Researcher: The target is the Co2+/Mg2+ efflux protein ApaG from Lewinellaceae: MVSLTTQDIRVSAESMYQRQYSVPAKRQYVYAYRIRIGNEGNVPVQLLSRTWEVIDGTGARRLVEGEGVVGRQPVIMPGQFHEYTSWVQFETPIGAMKGNYVMQRTGQFKEGEFFEVKVPKFVHVAPELLN

The starting design is a 94-residue minibinder: SKDEEAVARIQRELDDIARNIDTASEETLQAYLEKLKELFLELVDLLEDAERKGDSPAVRAIIKAVKDTRNIVIKLVIQLARVRARKAAERAAQ

Co-folded model of the target and the binder:
């Protein structure tokens, strides 16, 4: 598990190989990943969008963008966290993800500034190649 | 360039791991796997930088190192499974 803090928002990422959904003989390697987003600041923040750069073991890169995470744009109160799991598939037994969230501070009087929060780079590796 | 120097260092580390896989202990193989993850992440950053600069020779060298890392991971995971199976068989015989 790796972690990075941007402007009082701590993002942690963890990869979990999914043997039951992977078919190495067909070059299908599936991973779940768990993200935890903690608000260590003093004002509520709302996650608005995400951007992922996905890099496989050939060096090929793809960009994935979207609003929210897993169908949500959570508001994270000071001292609280939001946690979610999603998944990714690679054609190689090693790959990586990196990215960022666009957040907005939501103060008690009006909506505040927009800012980016970095997701730490993390690796996906298949610990077994039989299936 | 700085990117080319970094790739050359990474390539030497990859070659060293590749040379030692067949004789490494389980503990060493696990340490190599963690090192390969670190090297892979370094290559991701170098590739982004080289592409942004339009440094085509560096991009090609980095992509080769990425593919070499993938191939070494494959060899390492296979060898790790063999070492673990050998240890399990030894424990069962005791």
């Amino acid at each position: 598990m790796v972690s990075l803090t941007t402007q009082d928002i701590r993002v942690s990422a963890e990869s979990m190989y999914q043997r039951q959904y992977s078919v190495p003989a067909k070059r299908q390697y599936v991973y779940a990943y768990r993200i935890r987003i903690g608000n260590e600041g003093n004002v509520p923040v709302q996650l608005l969008s995400r951007t992922w750069e996905v890099i496989d073991g050939t060096g090929a890169r793809r960009l994935v963008e979207g609003e929210g995470v897993v169908g949500r744009q959570p508001v994270i109160m000071p001292g609280q966290f939001h946690e979610y799991t999603s998944w990714v598939q690679f054609e190689t037994p090693i790959g990586a993800m990196k990215g960022n969230y666009v957040m907005q501070r939501t103060g008690q009087f009006k909506e505040g500034e927009f800012f980016e929060v970095k997701v730490p780079k993390f690796v996906h590796v298949a610990p077994e190649l039989l299936n | 360039s700085k990117d080319e120097e970094a790739v050359a260092r990474i390539q030497r580390e990859l070659d060293d791991i590749a040379r030692n896989i067949d004789t490494a202990s389980e503990e060493t193989l696990q340490a190599y796997l963690e090192k390969l993850k670190e090297l892979f992440l370094e290559l991701v950053d170098l590739l982004e930088d080289a592409e942004r600069k339009g440094d085509s020779p560096a991009v090609r060298a980095i992509i080769k190192a990425v593919k070499d890392t993938r191939n070494i991971v494959i060899k390492l995971v296979i060898q790790l499974a063999r070492v673990r199976a050998r240890k399990a068989a030894e424990r069962a015989a005791q």

Where do they meet?

Modeller: Binder helices 2 and 3 lie across target strands and loops, mainly Ile55 to Arg61, Thr92 to Lys98, and the tail from Lys121 onward. Nonpolar packing dominates, supported by salt bridges from helix 2. All structures and effects here come from computation, not experiment.

Researcher: What does mutating binder Val66 to Leu do?

Modeller: It is predicted to be very harmful. On helix 3, valine rests against target Gly57 and Thr58, whereas leucine only grazes that loop, suggesting a poor fit for the longer side chain.

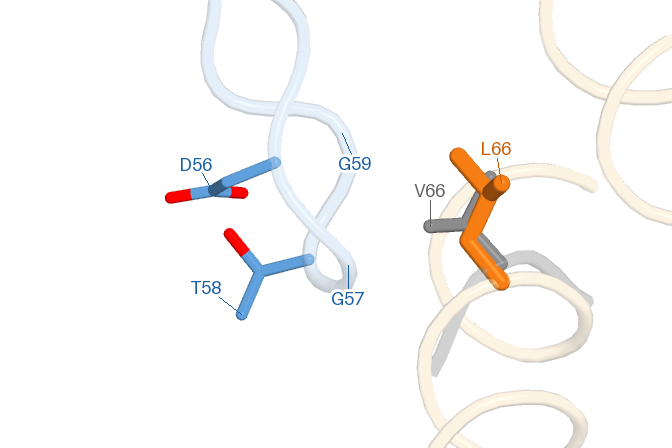
Val66 to Leu, with the old side chain gray, the new one orange, and target residues, including Gly57 and Thr58, blue. The close-ups each come from a single predicted structure, whose polar contacts are dashed; some don't hold up in repeat predictions, and the text doesn't count them.

Researcher: And Val66 to Asn?

Modeller: This candidate is computed to be strongly unfavorable. Asparagine hydrogen-bonds to the target's Thr58 backbone, but binder positions 66 and 70 both stop packing against target Gly57, and binder Asp45 and Lys67 lose packing too. Those losses may outweigh the bond here.

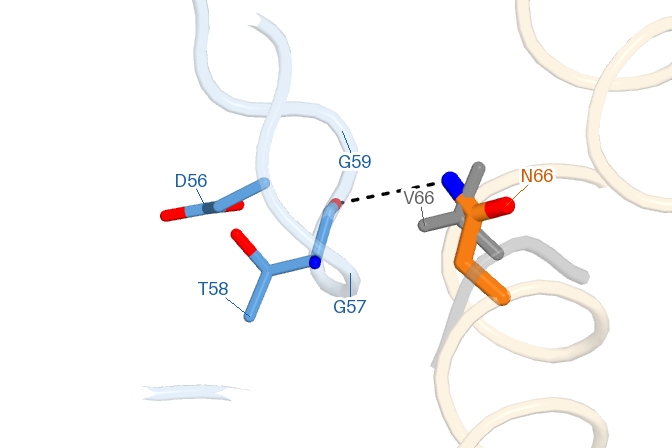
Val66 to Asn beside target Gly57 and Thr58.

Researcher: What about Arg70 to Tyr, on the same helix?

Modeller: It is predicted to destabilize the complex greatly. Tyrosine keeps target Thr92, adds Pro93 and hydrogen-bonds to Arg27, but gives up Gly57. Binder Leu47, Val66 and Lys67 also lose contacts with the Gly57 loop, which probably accounts for the cost.

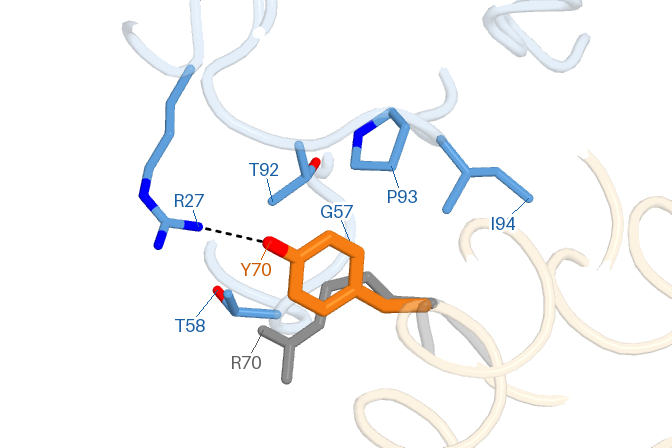
Arg70 to Tyr with target Arg27, Gly57, Thr92 and Pro93.

Researcher: How does Ile78 to Lys fare?

Modeller: The mutation is predicted to be helpful, and it enters the working design. Either side chain, late in helix 3, lies against target Leu129, and binder Val73 now meets target Ile94. Lysine may suit this spot by offering a greasy stem with a water-friendly tip.

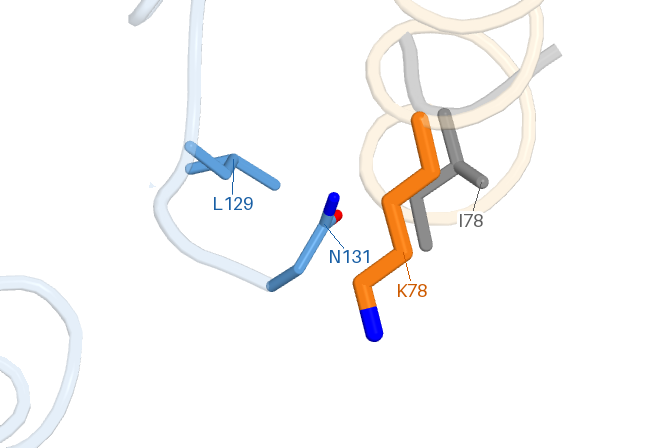
Ile78 to Lys near target Leu129 and Asn131.

Researcher: And its neighbor, Val77 to Gly?

Modeller: That is computed to be highly unfavorable. Valine covers target Pro127, Glu128 and Leu129, while glycine hardly reaches Leu129, which binder Ile74 also releases. The target's tail seems to need bulk here, and glycine can also weaken a helix.

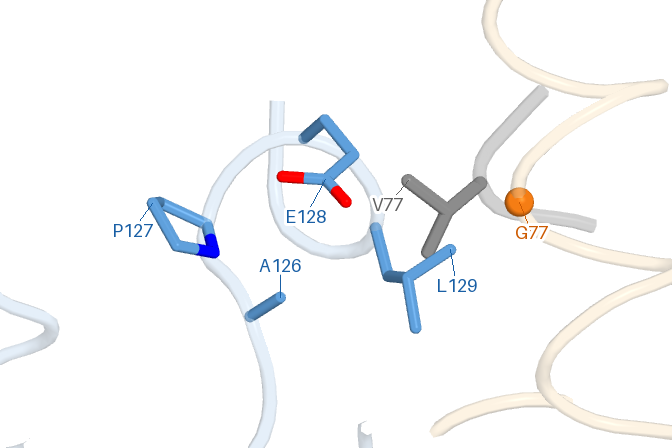
Val77 to Gly beside target Pro127, Glu128 and Leu129.

Researcher: What happens with Val73 to Ala?

Modeller: A large destabilization of the complex is predicted. Valine reaches from helix 3 to target Ile94, and alanine only brushes it, presumably leaving that hydrophobic surface poorly covered.

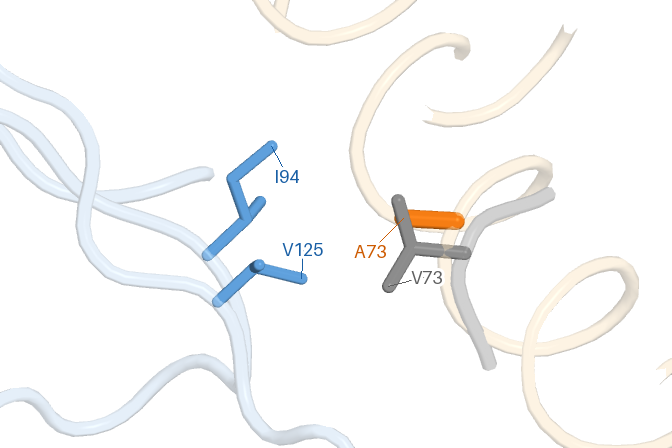
Val73 to Ala with target Ile94 and Val125.

Researcher: On helix 2, what about Leu47 to Asp?

Modeller: It is predicted to be harmful. Packing against target Gly59 gives way to a salt bridge with target Arg61, which also hydrogen-bonds to the binder's Val44 backbone. These polar gains apparently do not repay the lost packing and the cost of taking aspartate out of water.

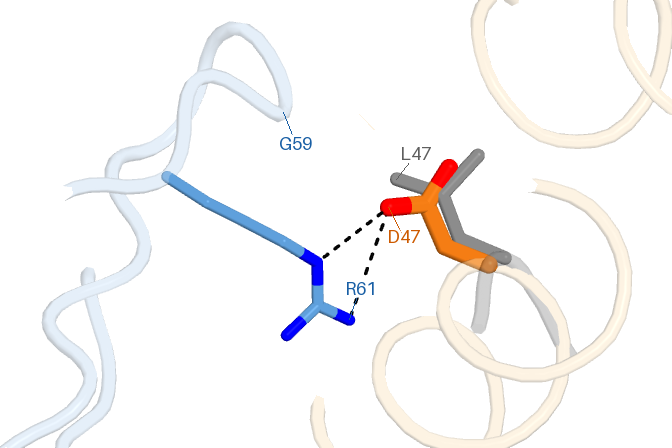
Leu47 to Asp near target Gly59 and Arg61.

Researcher: And Phe40 to Thr?

Modeller: This is computed to be unfavorable. The ring on helix 2 spans target Gly57, Ile94, Gly95 and Ala96, while threonine meets Val123 instead. Glycines leave backbone exposed, and a broad ring probably covers it better.

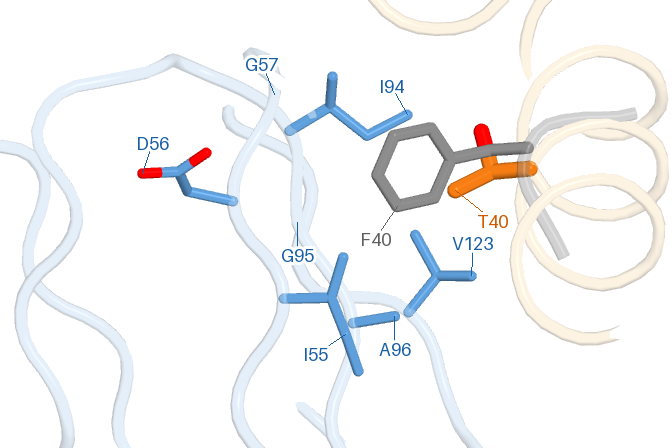
Phe40 to Thr among target Gly57, Ile94, Gly95, Ala96 and Val123.

Researcher: What does Val44 to Leu do, a turn along?

Modeller: It is predicted to destabilize the complex. Leucine keeps target Ile55 and adds Lys121, but binder Asp45 and Leu47 lose their packing on target Lys121 and Gly59, respectively. The added bulk may displace its neighbors.

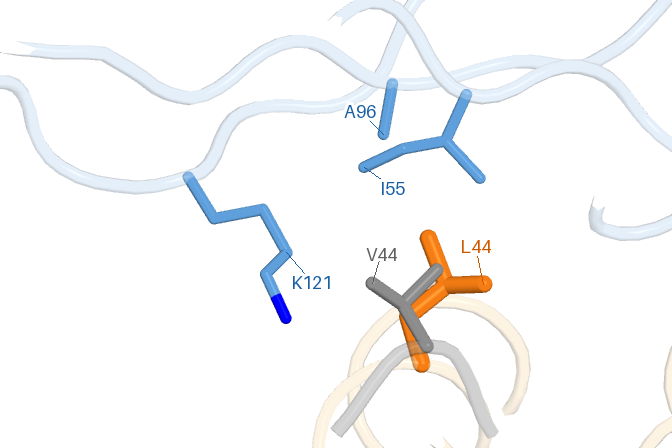
Val44 to Leu with target Ile55, Ala96 and Lys121.

Researcher: How about Phe40 to Leu?

Modeller: This candidate is predicted to be harmful. Leucine retains target Ile94 and Gly95 and gains Val123, but misses Gly57 and Ala96. Hydrophobicity alone does not seem to replace the ring's reach.

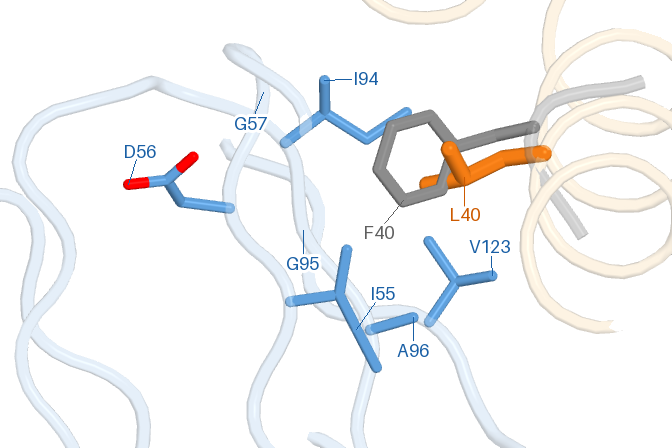
Phe40 to Leu among target Gly57, Ile94, Gly95, Ala96 and Val123.

Researcher: And Phe40 to Glu?

Modeller: It is computed to be very unfavorable. The binder cannot be placed reliably, so its new contacts are unknown. Plausibly, the uncharged patch under the ring cannot accommodate a carboxylate.

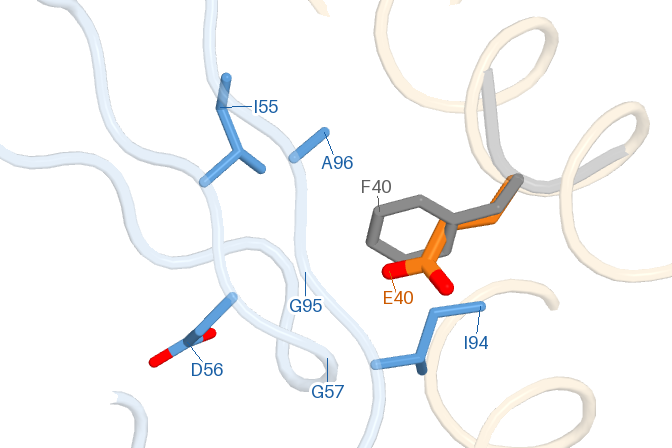
Phe40 to Glu, laid onto the working design's pose, near target Gly57, Ile94, Gly95 and Ala96.

Researcher: What about Val77 to Ala?

Modeller: The mutation is predicted to be severely harmful. Alanine keeps target Pro127 and finds Leu130, but loses Glu128 and Leu129, and binder Ile74 again leaves Leu129. Like glycine, it appears too small.

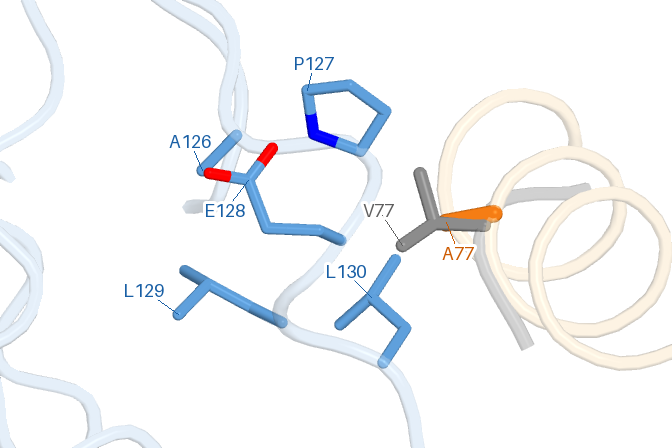
Val77 to Ala beside target Pro127 through Leu130.

Researcher: What does Val66 to Asn do with Lys78 present?

Modeller: Here it is predicted to stabilize the complex, and the working design adopts it. Asparagine again trades contact with target Gly57 for a hydrogen bond to the Thr58 backbone, but now binder Arg70 bonds to the Gly57 backbone too. Together they may secure the loop despite some lost packing elsewhere. The contacts do not explain how distant Lys78 changes the outcome.

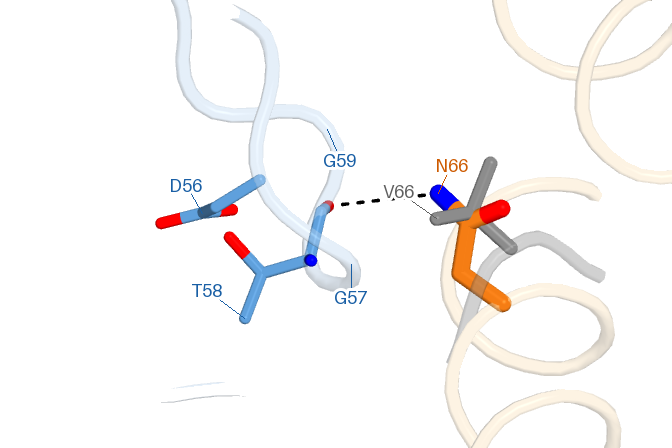
Val66 to Asn beside target Asp56 through Gly59.

Researcher: And Val44 to Leu in this background?

Modeller: It is computed to be strongly unfavorable. Leucine still touches target Ile55 but gains nothing, while binder Phe40 loses target Ala96. Crowding is again a plausible cause.

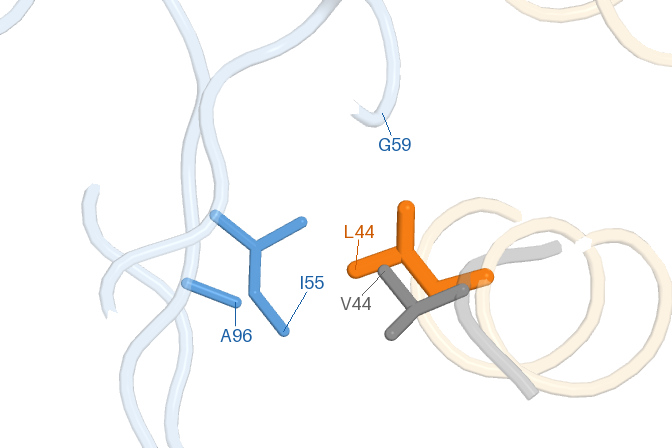
Val44 to Leu with target Ile55, Gly59 and Ala96.

Researcher: How does Leu39 to Asn fare?

Modeller: It is computed to be favorable and joins the working design. Neither residue at this helix 2 position holds a lasting target contact, so the effect is presumably indirect. Binder Val77 gains a backbone-to-backbone hydrogen bond with target Leu129, as binder Ile74 and Lys78 leave that residue. Binder Arg70 and Ala81 pick up target Pro93 and Glu128, respectively. Why these contacts shift is unclear.

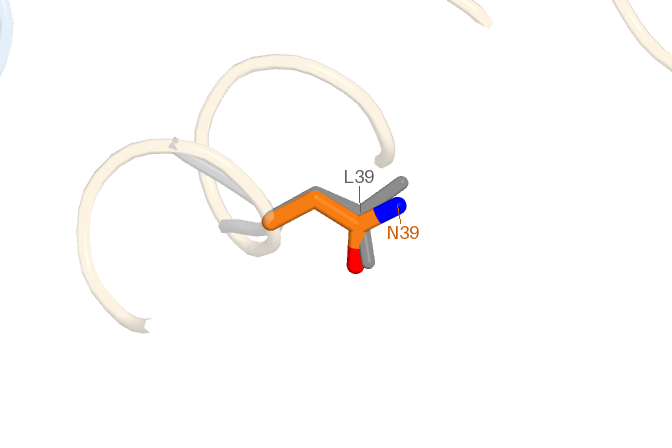
Leu39 to Asn, with no target residue near enough to draw.

Researcher: What about Arg84 to His?

Modeller: This is predicted to destabilize the complex substantially. Far along helix 3, arginine hydrogen-bonds to the target's Pro127 backbone and forms a salt bridge with Glu128. Histidine manages only a hydrogen bond to Glu128, probably because it is shorter and mostly neutral.

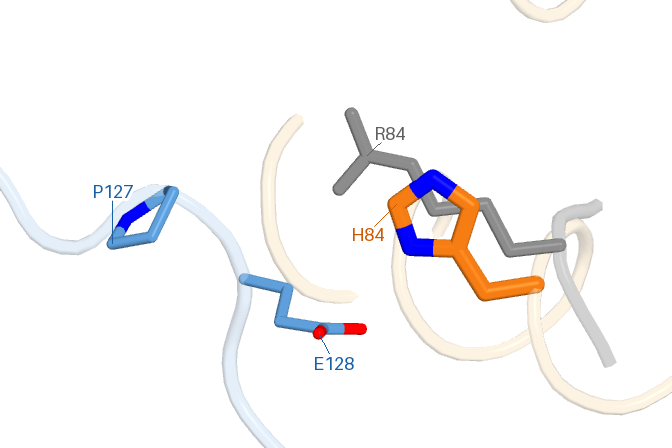
Arg84 to His near target Pro127 and Glu128.

Researcher: And Lys78 to Gly?

Modeller: It is predicted to be harmful. Lysine by now leans on target Asn131, and glycine has no lasting contact. Binder Val77 loses its backbone bond to target Leu129, and binder Ala81 leaves target Glu128. A missing side chain and a more flexible helix could both contribute.

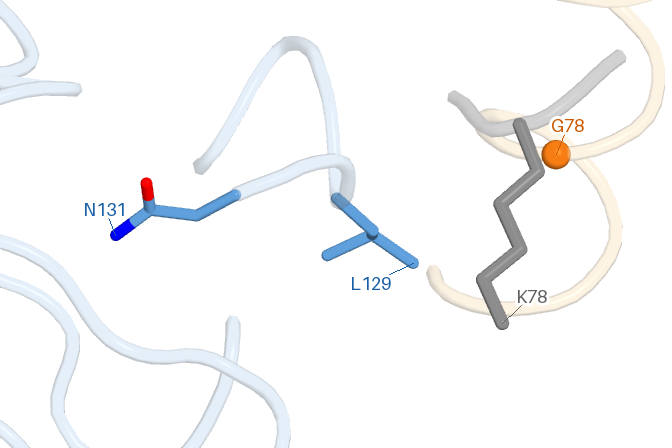
Lys78 to Gly near target Leu129 and Asn131.

Researcher: Which design is best overall?

Modeller: The one combining Ile78 to Lys, Val66 to Asn and Leu39 to Asn. It is computed to be far more favorable than the start, with a confidently predicted interface: SKDEEAVARIQRELDDIARNIDTASEETLQAYLEKLKENFLELVDLLEDAERKGDSPAVRAIIKANKDTRNIVIKLVKQLARVRARKAAERAAQ

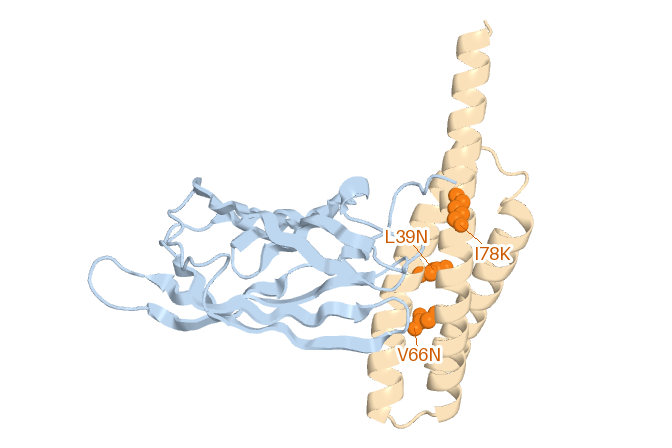
The final complex, with the target pale blue, the binder pale orange and the mutated side chains as orange spheres.

Researcher: So what does this target want from a binder?

Modeller: The predictions favor closely fitted nonpolar side chains: a ring at binder position 40 over target Gly57 and Ile94 to Ala96, and valines at 44, 73 and 77 against target Ile55, Ile94 and the tail, respectively. Leucine suits position 47, on target Gly59.

They also favor polar groups that reach target backbone: binder Asn66 with Arg70 at the Gly57 loop, and binder Arg84 at the tail. Asn66 is favored only once Lys78 is present, and Asn39 seems to help indirectly. Binder Asp45, Glu48 and Glu51 pair with target Lys121, Lys98 and Arg61, though no candidate tests them.

The predictions argue against acids at 40 or 47, smaller residues at 40, 73, 77 or 78, leucine at 44 or 66, tyrosine at 70 and histidine at 84. A new contact often fails to pay when it costs the packing around it.